# Changing a minibinder against a GreA/GreB-family domain

Our target was a Bacteroidota protein containing the C-terminal domain of the GreA/GreB transcription elongation factors. The site was a largely hydrophobic surface of strands, loops and a little helix, with charged residues alongside.

Target sequence: MKPIITRTDYDTLRNTIMFLPPMQKTKEVQLLFEELQSGDLISDSEIKPDVIRLNSYFEVEDEKTKKVLGYTITLPNDANLQEKKISVLSPLGIALIGFSEGMLVDCALPAGNKKLKILKVEN

Starting binder, 64 residues: SRLEREKREMKEKLREILREYFRARRRGELTPELAERARDLLDEFSWFFPGGEEVLEEVEREVQ

Predicted complex (target, then binder):
Amino acid sequence: MKPIITRTDYDTLRNTIMFLPPMQKTKEVQLLFEELQSGDLISDSEIKPDVIRLNSYFEVEDEKTKKVLGYTITLPNDANLQEKKISVLSPLGIALIGFSEGMLVDCALPAGNKKLKILKVEN
Amino acid sequence: SRLEREKREMKEKLREILREYFRARRRGELTPELAERARDLLDEFSWFFPGGEEVLEEVEREVQ
């Protein structure tokens, strides 16, 4: 399943990842960048409102526990957990960027793989 | 930074529950409630920050 990303967000993320210190270019970040390069690039005017993109608010449900997480996905420098803003380069952000309401996505965590259903996206 | 302070605070809470978890497991006193609490805090940290596996391993070595 390939993420959908606007040209604008792709250029922003490429630049952000390229200027990361080497120690922050984790395996997960490199895999995200490769996934974005293989994904569908569309214009800002053509992206549907149900796709998670930079600055989207989203809600996801852990399918096993039924717990719901709600956050806004941001660039790393804008992240602030008290304001419910997570970095696009966080494990949760990496799993969700470019996917849409109704999709079931996998997120590998230390306690085991999680299946997250995307309940809501606001753009 | 605020994010680094938040990471540090969540990491310490995670370390505390993991110590309790591993000590209880060693003593044969592990309850389902404690195991769930430890798992929940490990997941909570791991949604936002890499390195949850390393914390788990560090605390396991510390207790054993």
């Amino acid at each position: 399943m390939k993420p959908i990303i606007t040209r604008t967000d792709y250029d922003t993320l490429r630049n952000t990842i390229m200027f990361l210190p080497p120690m922050q270019k984790t395996k997960e970040v490199q895999l995200l960048f490769e996934e974005l390069q293989s994904g569908d690039l569309i214009s800002d005017s053509e992206i549907k409102p149900d796709v998670i993109r930079l600055n989207s608010y989203f809600e996801v449900e852990d399918e096993k526990t039924k717990k719901v997480l709600g956050y806004t996905i941001t660039l790393p420098n804008d992240a602030n957990l008290q304001e419910k803003k997570i970095s696009v380069l966080s494990p949760l952000g990496i799993a969700l960027i470019g996917f849409s309401e109704g999709m079931l996505v996998d997120c590998a965590l230390p306690a085991g793989n999680k299946k997250l259903k995307i309940l809501k996206v606001e753009n | 930074s605020r994010l680094e302070r938040e990471k540090r605070e969540m990491k310490e809470k995670l370390r505390e529950i993991l110590r309790e978890y591993f000590r209880a497991r060693r003593r044969g006193e592990l309850t389902p409630e404690l195991a769930e609490r430890a798992r929940d805090l490990l997941d909570e940290f791991s949604w936002f920050f890499p390195g949850g596996e390393e914390v788990l391993e560090e605390v396991e070595r510390e207790v054993q």

Let's get our bearings. The binder's first helix lay near target A79, L81 and Q82, and its second reached target Y71, L92 and the stretch from C107 to L116. Every structure you will meet was computed, and every shift in binding was predicted rather than measured. In each round, a script altered the best design so far, which we'll call the parent.

## Round 1: S46Q and F48L

The predicted effect of S46Q with F48L on binding, judged against the parent, was a reduction. In the second helix, leucine kept phenylalanine's contacts with target Y71, L81 and I86. Glutamine traded target P110 for A111, hydrogen-bonding to its backbone, while binder L42 lost both. Binder D43 also neared the like-charged target D62.

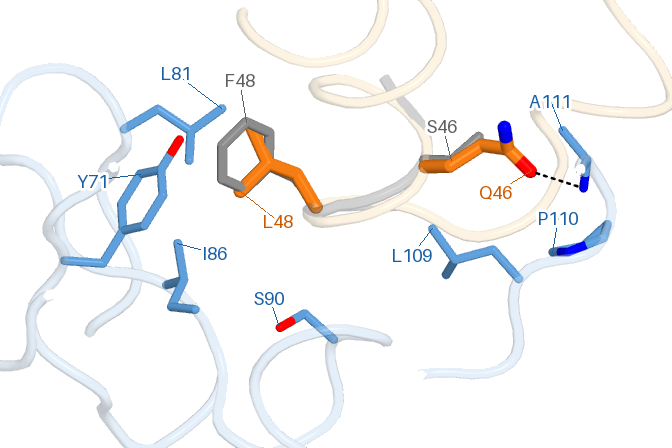
S46Q and F48L near target Y71, L81, L109 and A111, with old side chains gray, new ones orange and target residues blue. Here and below, any dashes link polar atoms that lie close in one sampled model; a bond that most other predictions lack is treated as absent in the text.

## Round 2: D40E and F48R

After D40E and F48R, predicted binding was worse than the parent's. Neither acid at 40 held a steady target contact. Arginine hydrogen-bonded to target Y71 and still met L81 and I86, but a charge among those greasy side chains may have been costly.

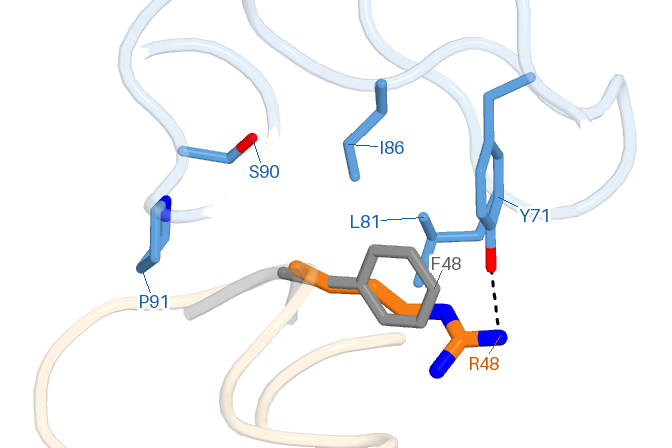
F48R beside target Y71, L81 and I86.

## Round 3: L42A and S46E

Next to the parent, the L42A/S46E variant was predicted to bind far worse. Binder L42 had covered target P110 and A111, and S46 had rested against L109 and P110. The variant could not be placed reliably, so we cannot divide the blame.

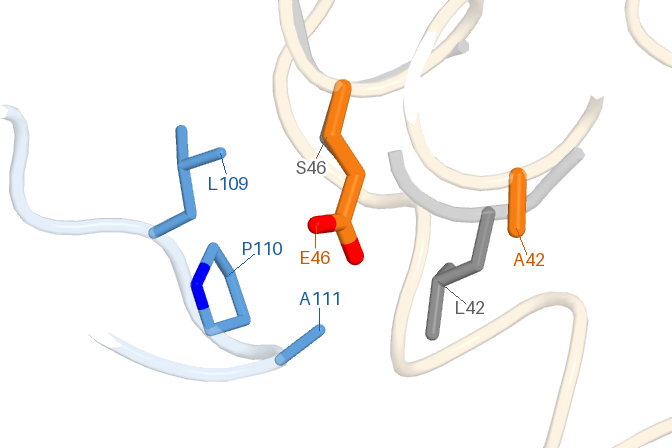
L42A and S46E at target L109, P110 and A111.

## Round 4: E6M

Against the parent, E6M likely lost heavily on predicted binding. This first-helix glutamate had both touched target L81 and hydrogen-bonded to its backbone. Methionine kept only the packing, suggesting that the polar group mattered.

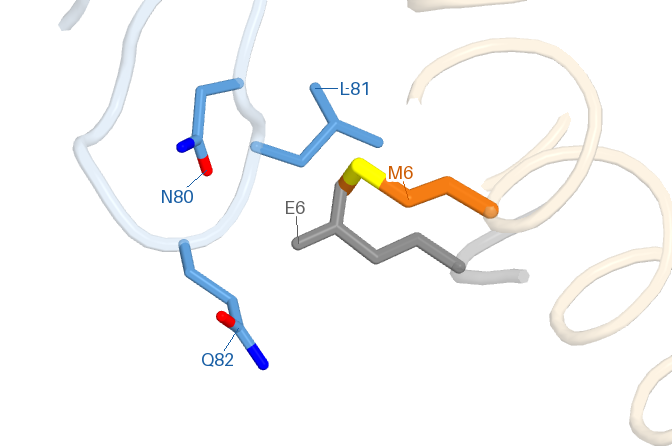
E6M beside target N80, L81 and Q82.

## Round 5: S46D

The computed effect of S46D was a large reduction in binding, with no trustworthy arrangement of the complex. Serine had sat against target L109 and P110, nonpolar neighbours that would offer a carboxylate little in exchange for its water.

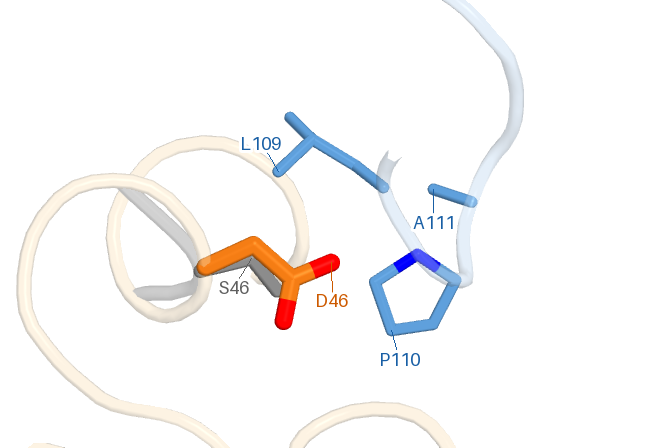
S46D near target L109, P110 and A111.

## Round 6: R2W and L42F

With R2W and L42F, expected binding fell far below the parent's. Aromatic rings replaced an arginine hydrogen-bonded to target Q82 and a leucine lying on target P110 and A111. Where they would settle remained uncertain.

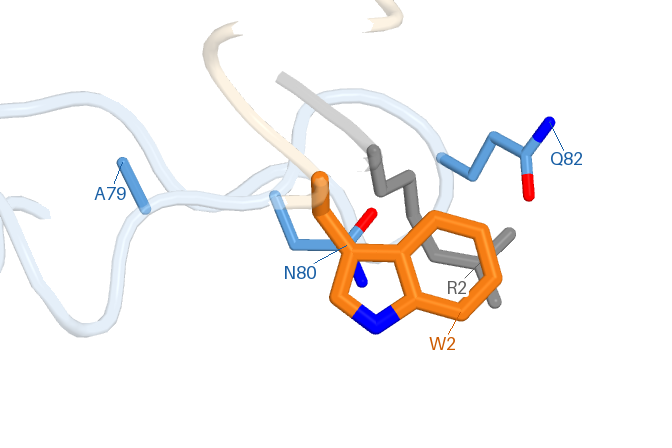
R2W near target A79, N80 and Q82.

## Round 7: R2F and F49V

The R2F/F49V variant was predicted to bind far worse than the parent. It removed the arginine that bonded to target Q82 and shortened a loop residue resting on target L81. Again, no dependable model emerged to separate the effects.

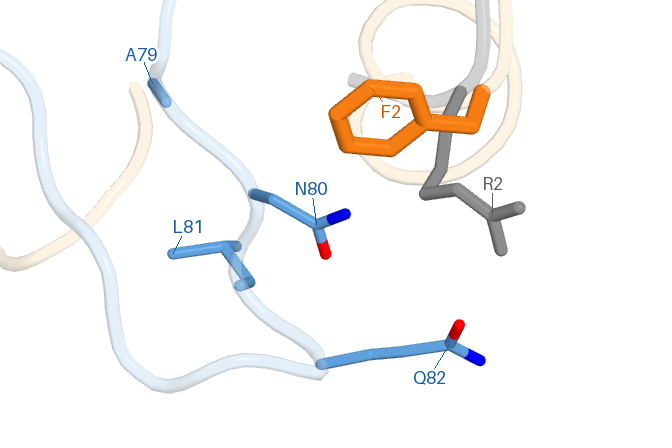
R2F, with the variant laid onto the parent's pose, near target N80, L81 and Q82.

## Round 8: W47Y

W47Y likely beat the parent on predicted binding, and became the new parent. Tyrosine kept tryptophan's contacts with target L69, L92, C107 and L109, and the backbone-to-backbone hydrogen bond with L92, but gave up K114 and L116. Perhaps the smaller ring fitted more comfortably; the contacts alone did not explain the gain.

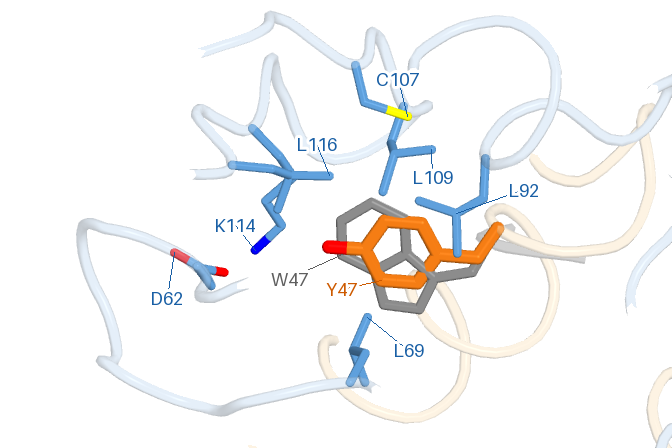
W47Y among target L69, L92, C107 and L109.

## Round 9: Y47L

The predicted effect of Y47L was roughly neutral, so tyrosine stayed. Leucine lost target L69 and C107 but held L92, L109 and the backbone hydrogen bond. Apparently this position could manage without a ring.

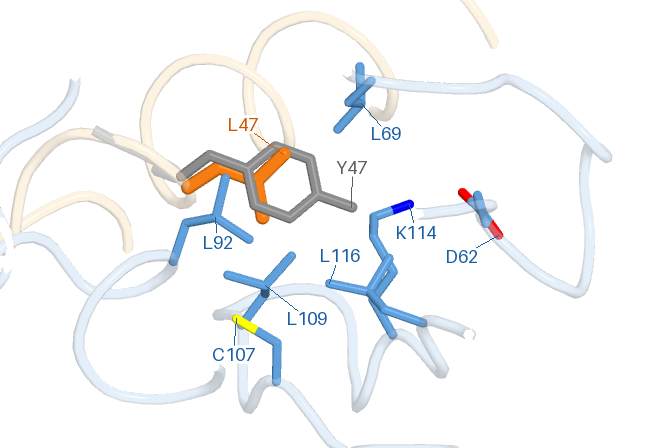
Y47L among target L69, L92, C107 and L109.

## Round 10: R2S

Computed binding after R2S was better than the parent's, and the change was carried forward. In this parent, arginine no longer bonded to target Q82 and merely grazed N80, as did serine. Elsewhere, binder L3 gained target L81 and binder L42 gained A111, while binder D40 lost a salt bridge to target K67. The benefit may have been indirect.

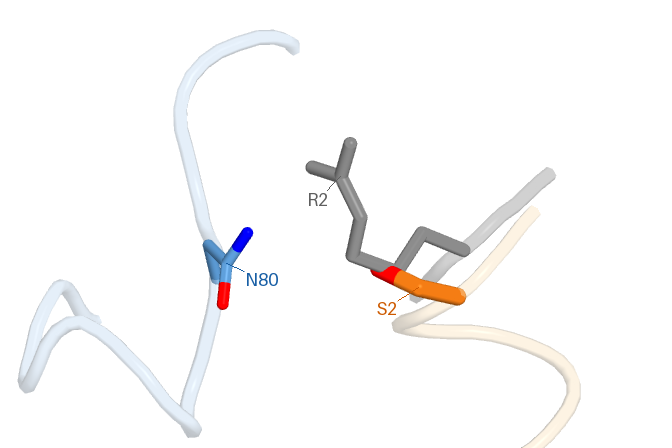
R2S beside target N80.

## Round 11: Y47F

Next to the parent, the Y47F variant was expected to bind worse. Phenylalanine kept tyrosine's contacts and added target K114 and L116, although binder L42 lost target A111. It is tempting to blame the missing hydroxyl, but remember that leucine had tied without one. The cause remained unclear.

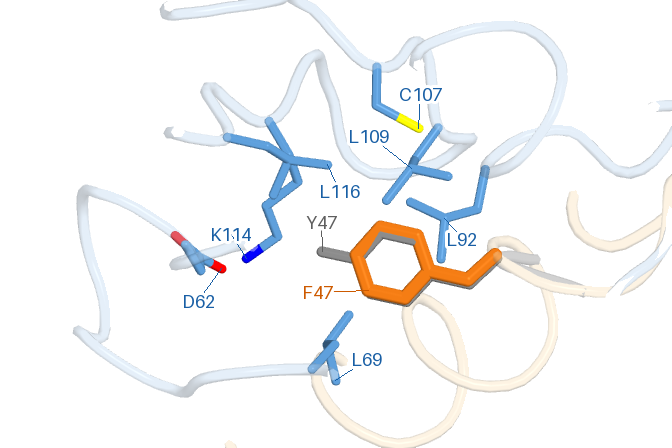
Y47F among target L92, L109, K114 and L116.

## Round 12: L42F

Against the parent, L42F alone likely lost by a wide margin in predicted binding. Phenylalanine touched target P110 and A111 just as leucine had, so no missing contact explained it. The ring may have been too bulky against this loop.

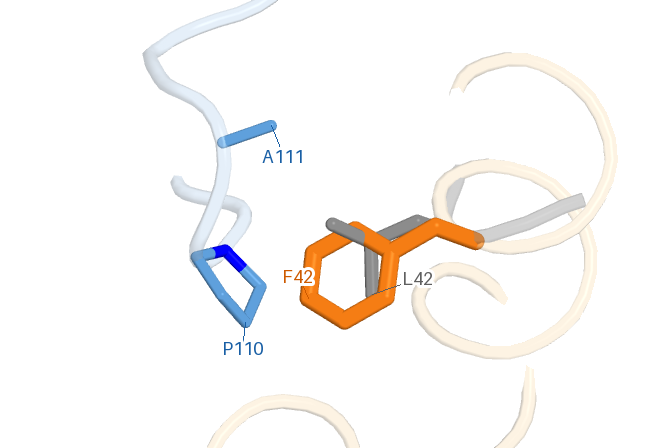
L42F against target P110 and A111.

## Round 13: R39P and S46E

The modelled effect of R39P with S46E was a large reduction in binding. Proline lost arginine's contact with target A111, glutamate kept target L109 but not P110, and binder L42 left the loop. Either a proline disturbing the second helix or a charge at 46 could have been responsible.

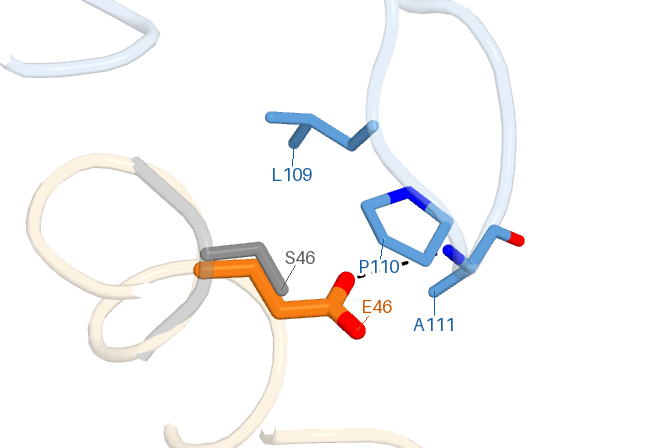
S46E near target L109, P110 and A111.

## Round 14: S46V

After S46V, predicted binding was far worse than the parent's, and the binder's placement was unreliable. Valine is uncharged, so charge could not be the whole story at 46. Perhaps the space against target L109 and P110 suited only something as small as serine.

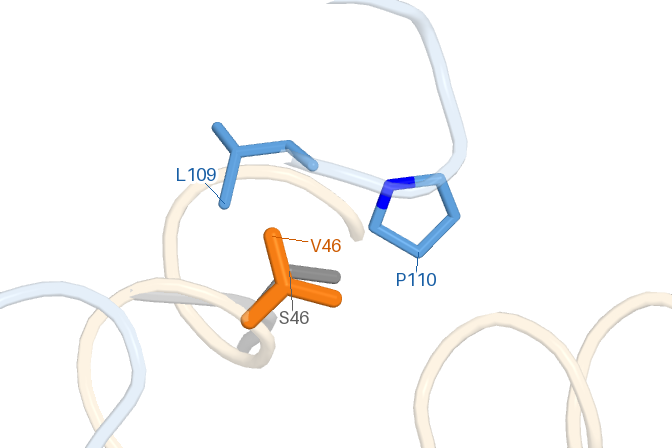
S46V beside target L109 and P110.

## Round 15: R39L and Y47V

The R39L/Y47V variant was computed to bind far worse than the parent. Leucine only brushed target A111, where arginine had packed. Valine kept the backbone bond to target L92 but packed only against L109. It may have been too short, though neither change was tested alone.

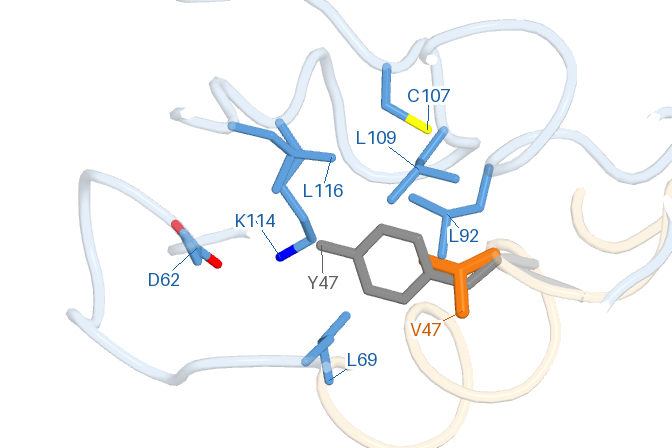
Y47V among target L69, L92, C107 and L109.

## Round 16: D40V and F48L

D40V with F48L likely won on predicted binding, and the pair entered the parent. Aspartate had held no steady contact, and valine just skimmed target K67. Leucine kept target Y71 and L81 but released I86, while binder Y47 gained target K114. Recall that F48L had lost alongside S46Q, on an earlier parent; neither change here could claim the credit alone.

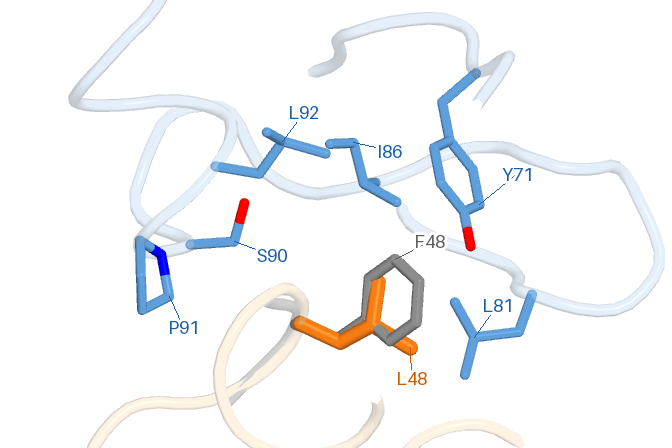
F48L beside target Y71, L81 and I86.

## Round 17: G52S

The predicted effect of G52S was a reduction in binding. Both residues, in the third helix, made only glancing contact with target P110, yet binder L42 and S46 lost their hold on that proline. Glycine may have allowed a closer approach.

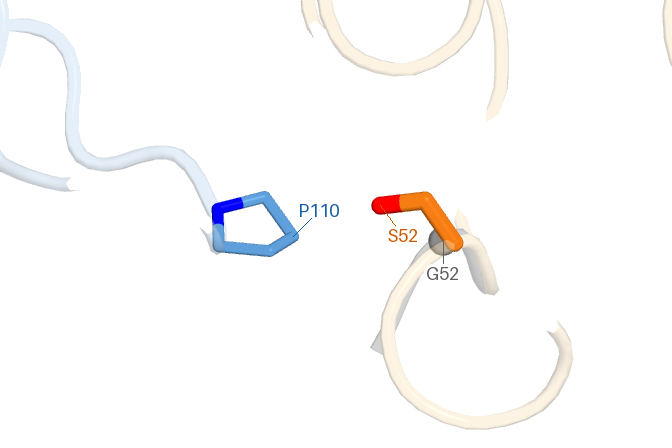
G52S near target P110.

## Round 18: S46A and P50G

With S46A and P50G, expected binding was far worse than the parent's. Alanine kept target L109 but lost P110, while loop position 50 stayed at the fringe of target P91. Binder L42 also lost target P110, and binder D43 left L109 and neared the like-charged D62. A missing hydroxyl or a looser loop could each have contributed.

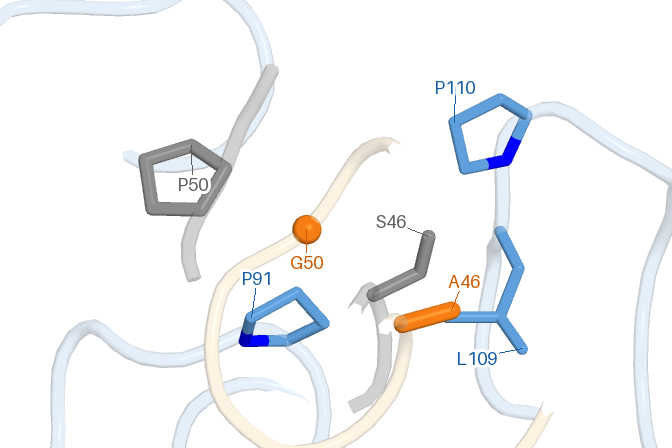
S46A and P50G near target P91, L109 and P110.

## The resulting design

The best design came from round 16 and carried R2S, D40V, W47Y and F48L. It was predicted to bind far better than the start, with a confidently modelled interface.

Final binder: SSLEREKREMKEKLREILREYFRARRRGELTPELAERARVLLDEFSYLFPGGEEVLEEVEREVQ

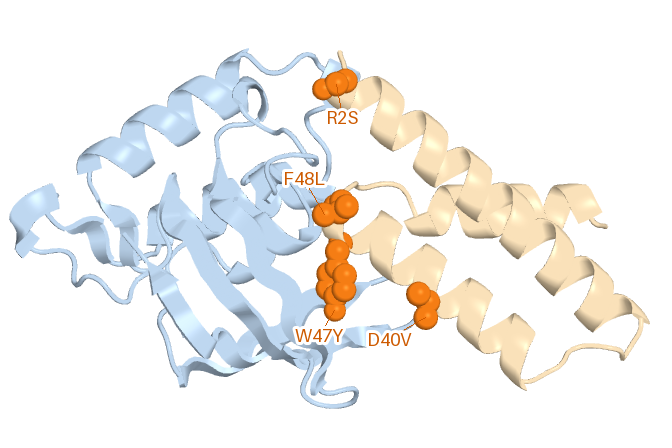
The final complex, with the target pale blue, the binder pale orange and side chains that differ from the start as orange spheres.

## What this target wants

So what did the predictions favor? At the centre, they favored tyrosine or leucine at binder 47, packed against target L92 and L109 with a backbone hydrogen bond to L92. Tryptophan and phenylalanine did less well despite touching more of the target.

Along target L109 to A111, they favored leucine at binder 42, serine at 46 and glycine at 52. Phenylalanine at 42 and aspartate or valine at 46 were the clearest things to avoid. Binder D43, salt-bridged to target K114, and E53, against target P110, also contributed contacts but were never varied.

Around target L81, the best design kept hydrophobic residues at binder 3, 48 and 49. Glutamate was favored over methionine at 6, although its hydrogen bond was absent from the final model. At the edge, serine was favored at 2, and valine at 40 was supported only together with leucine at 48.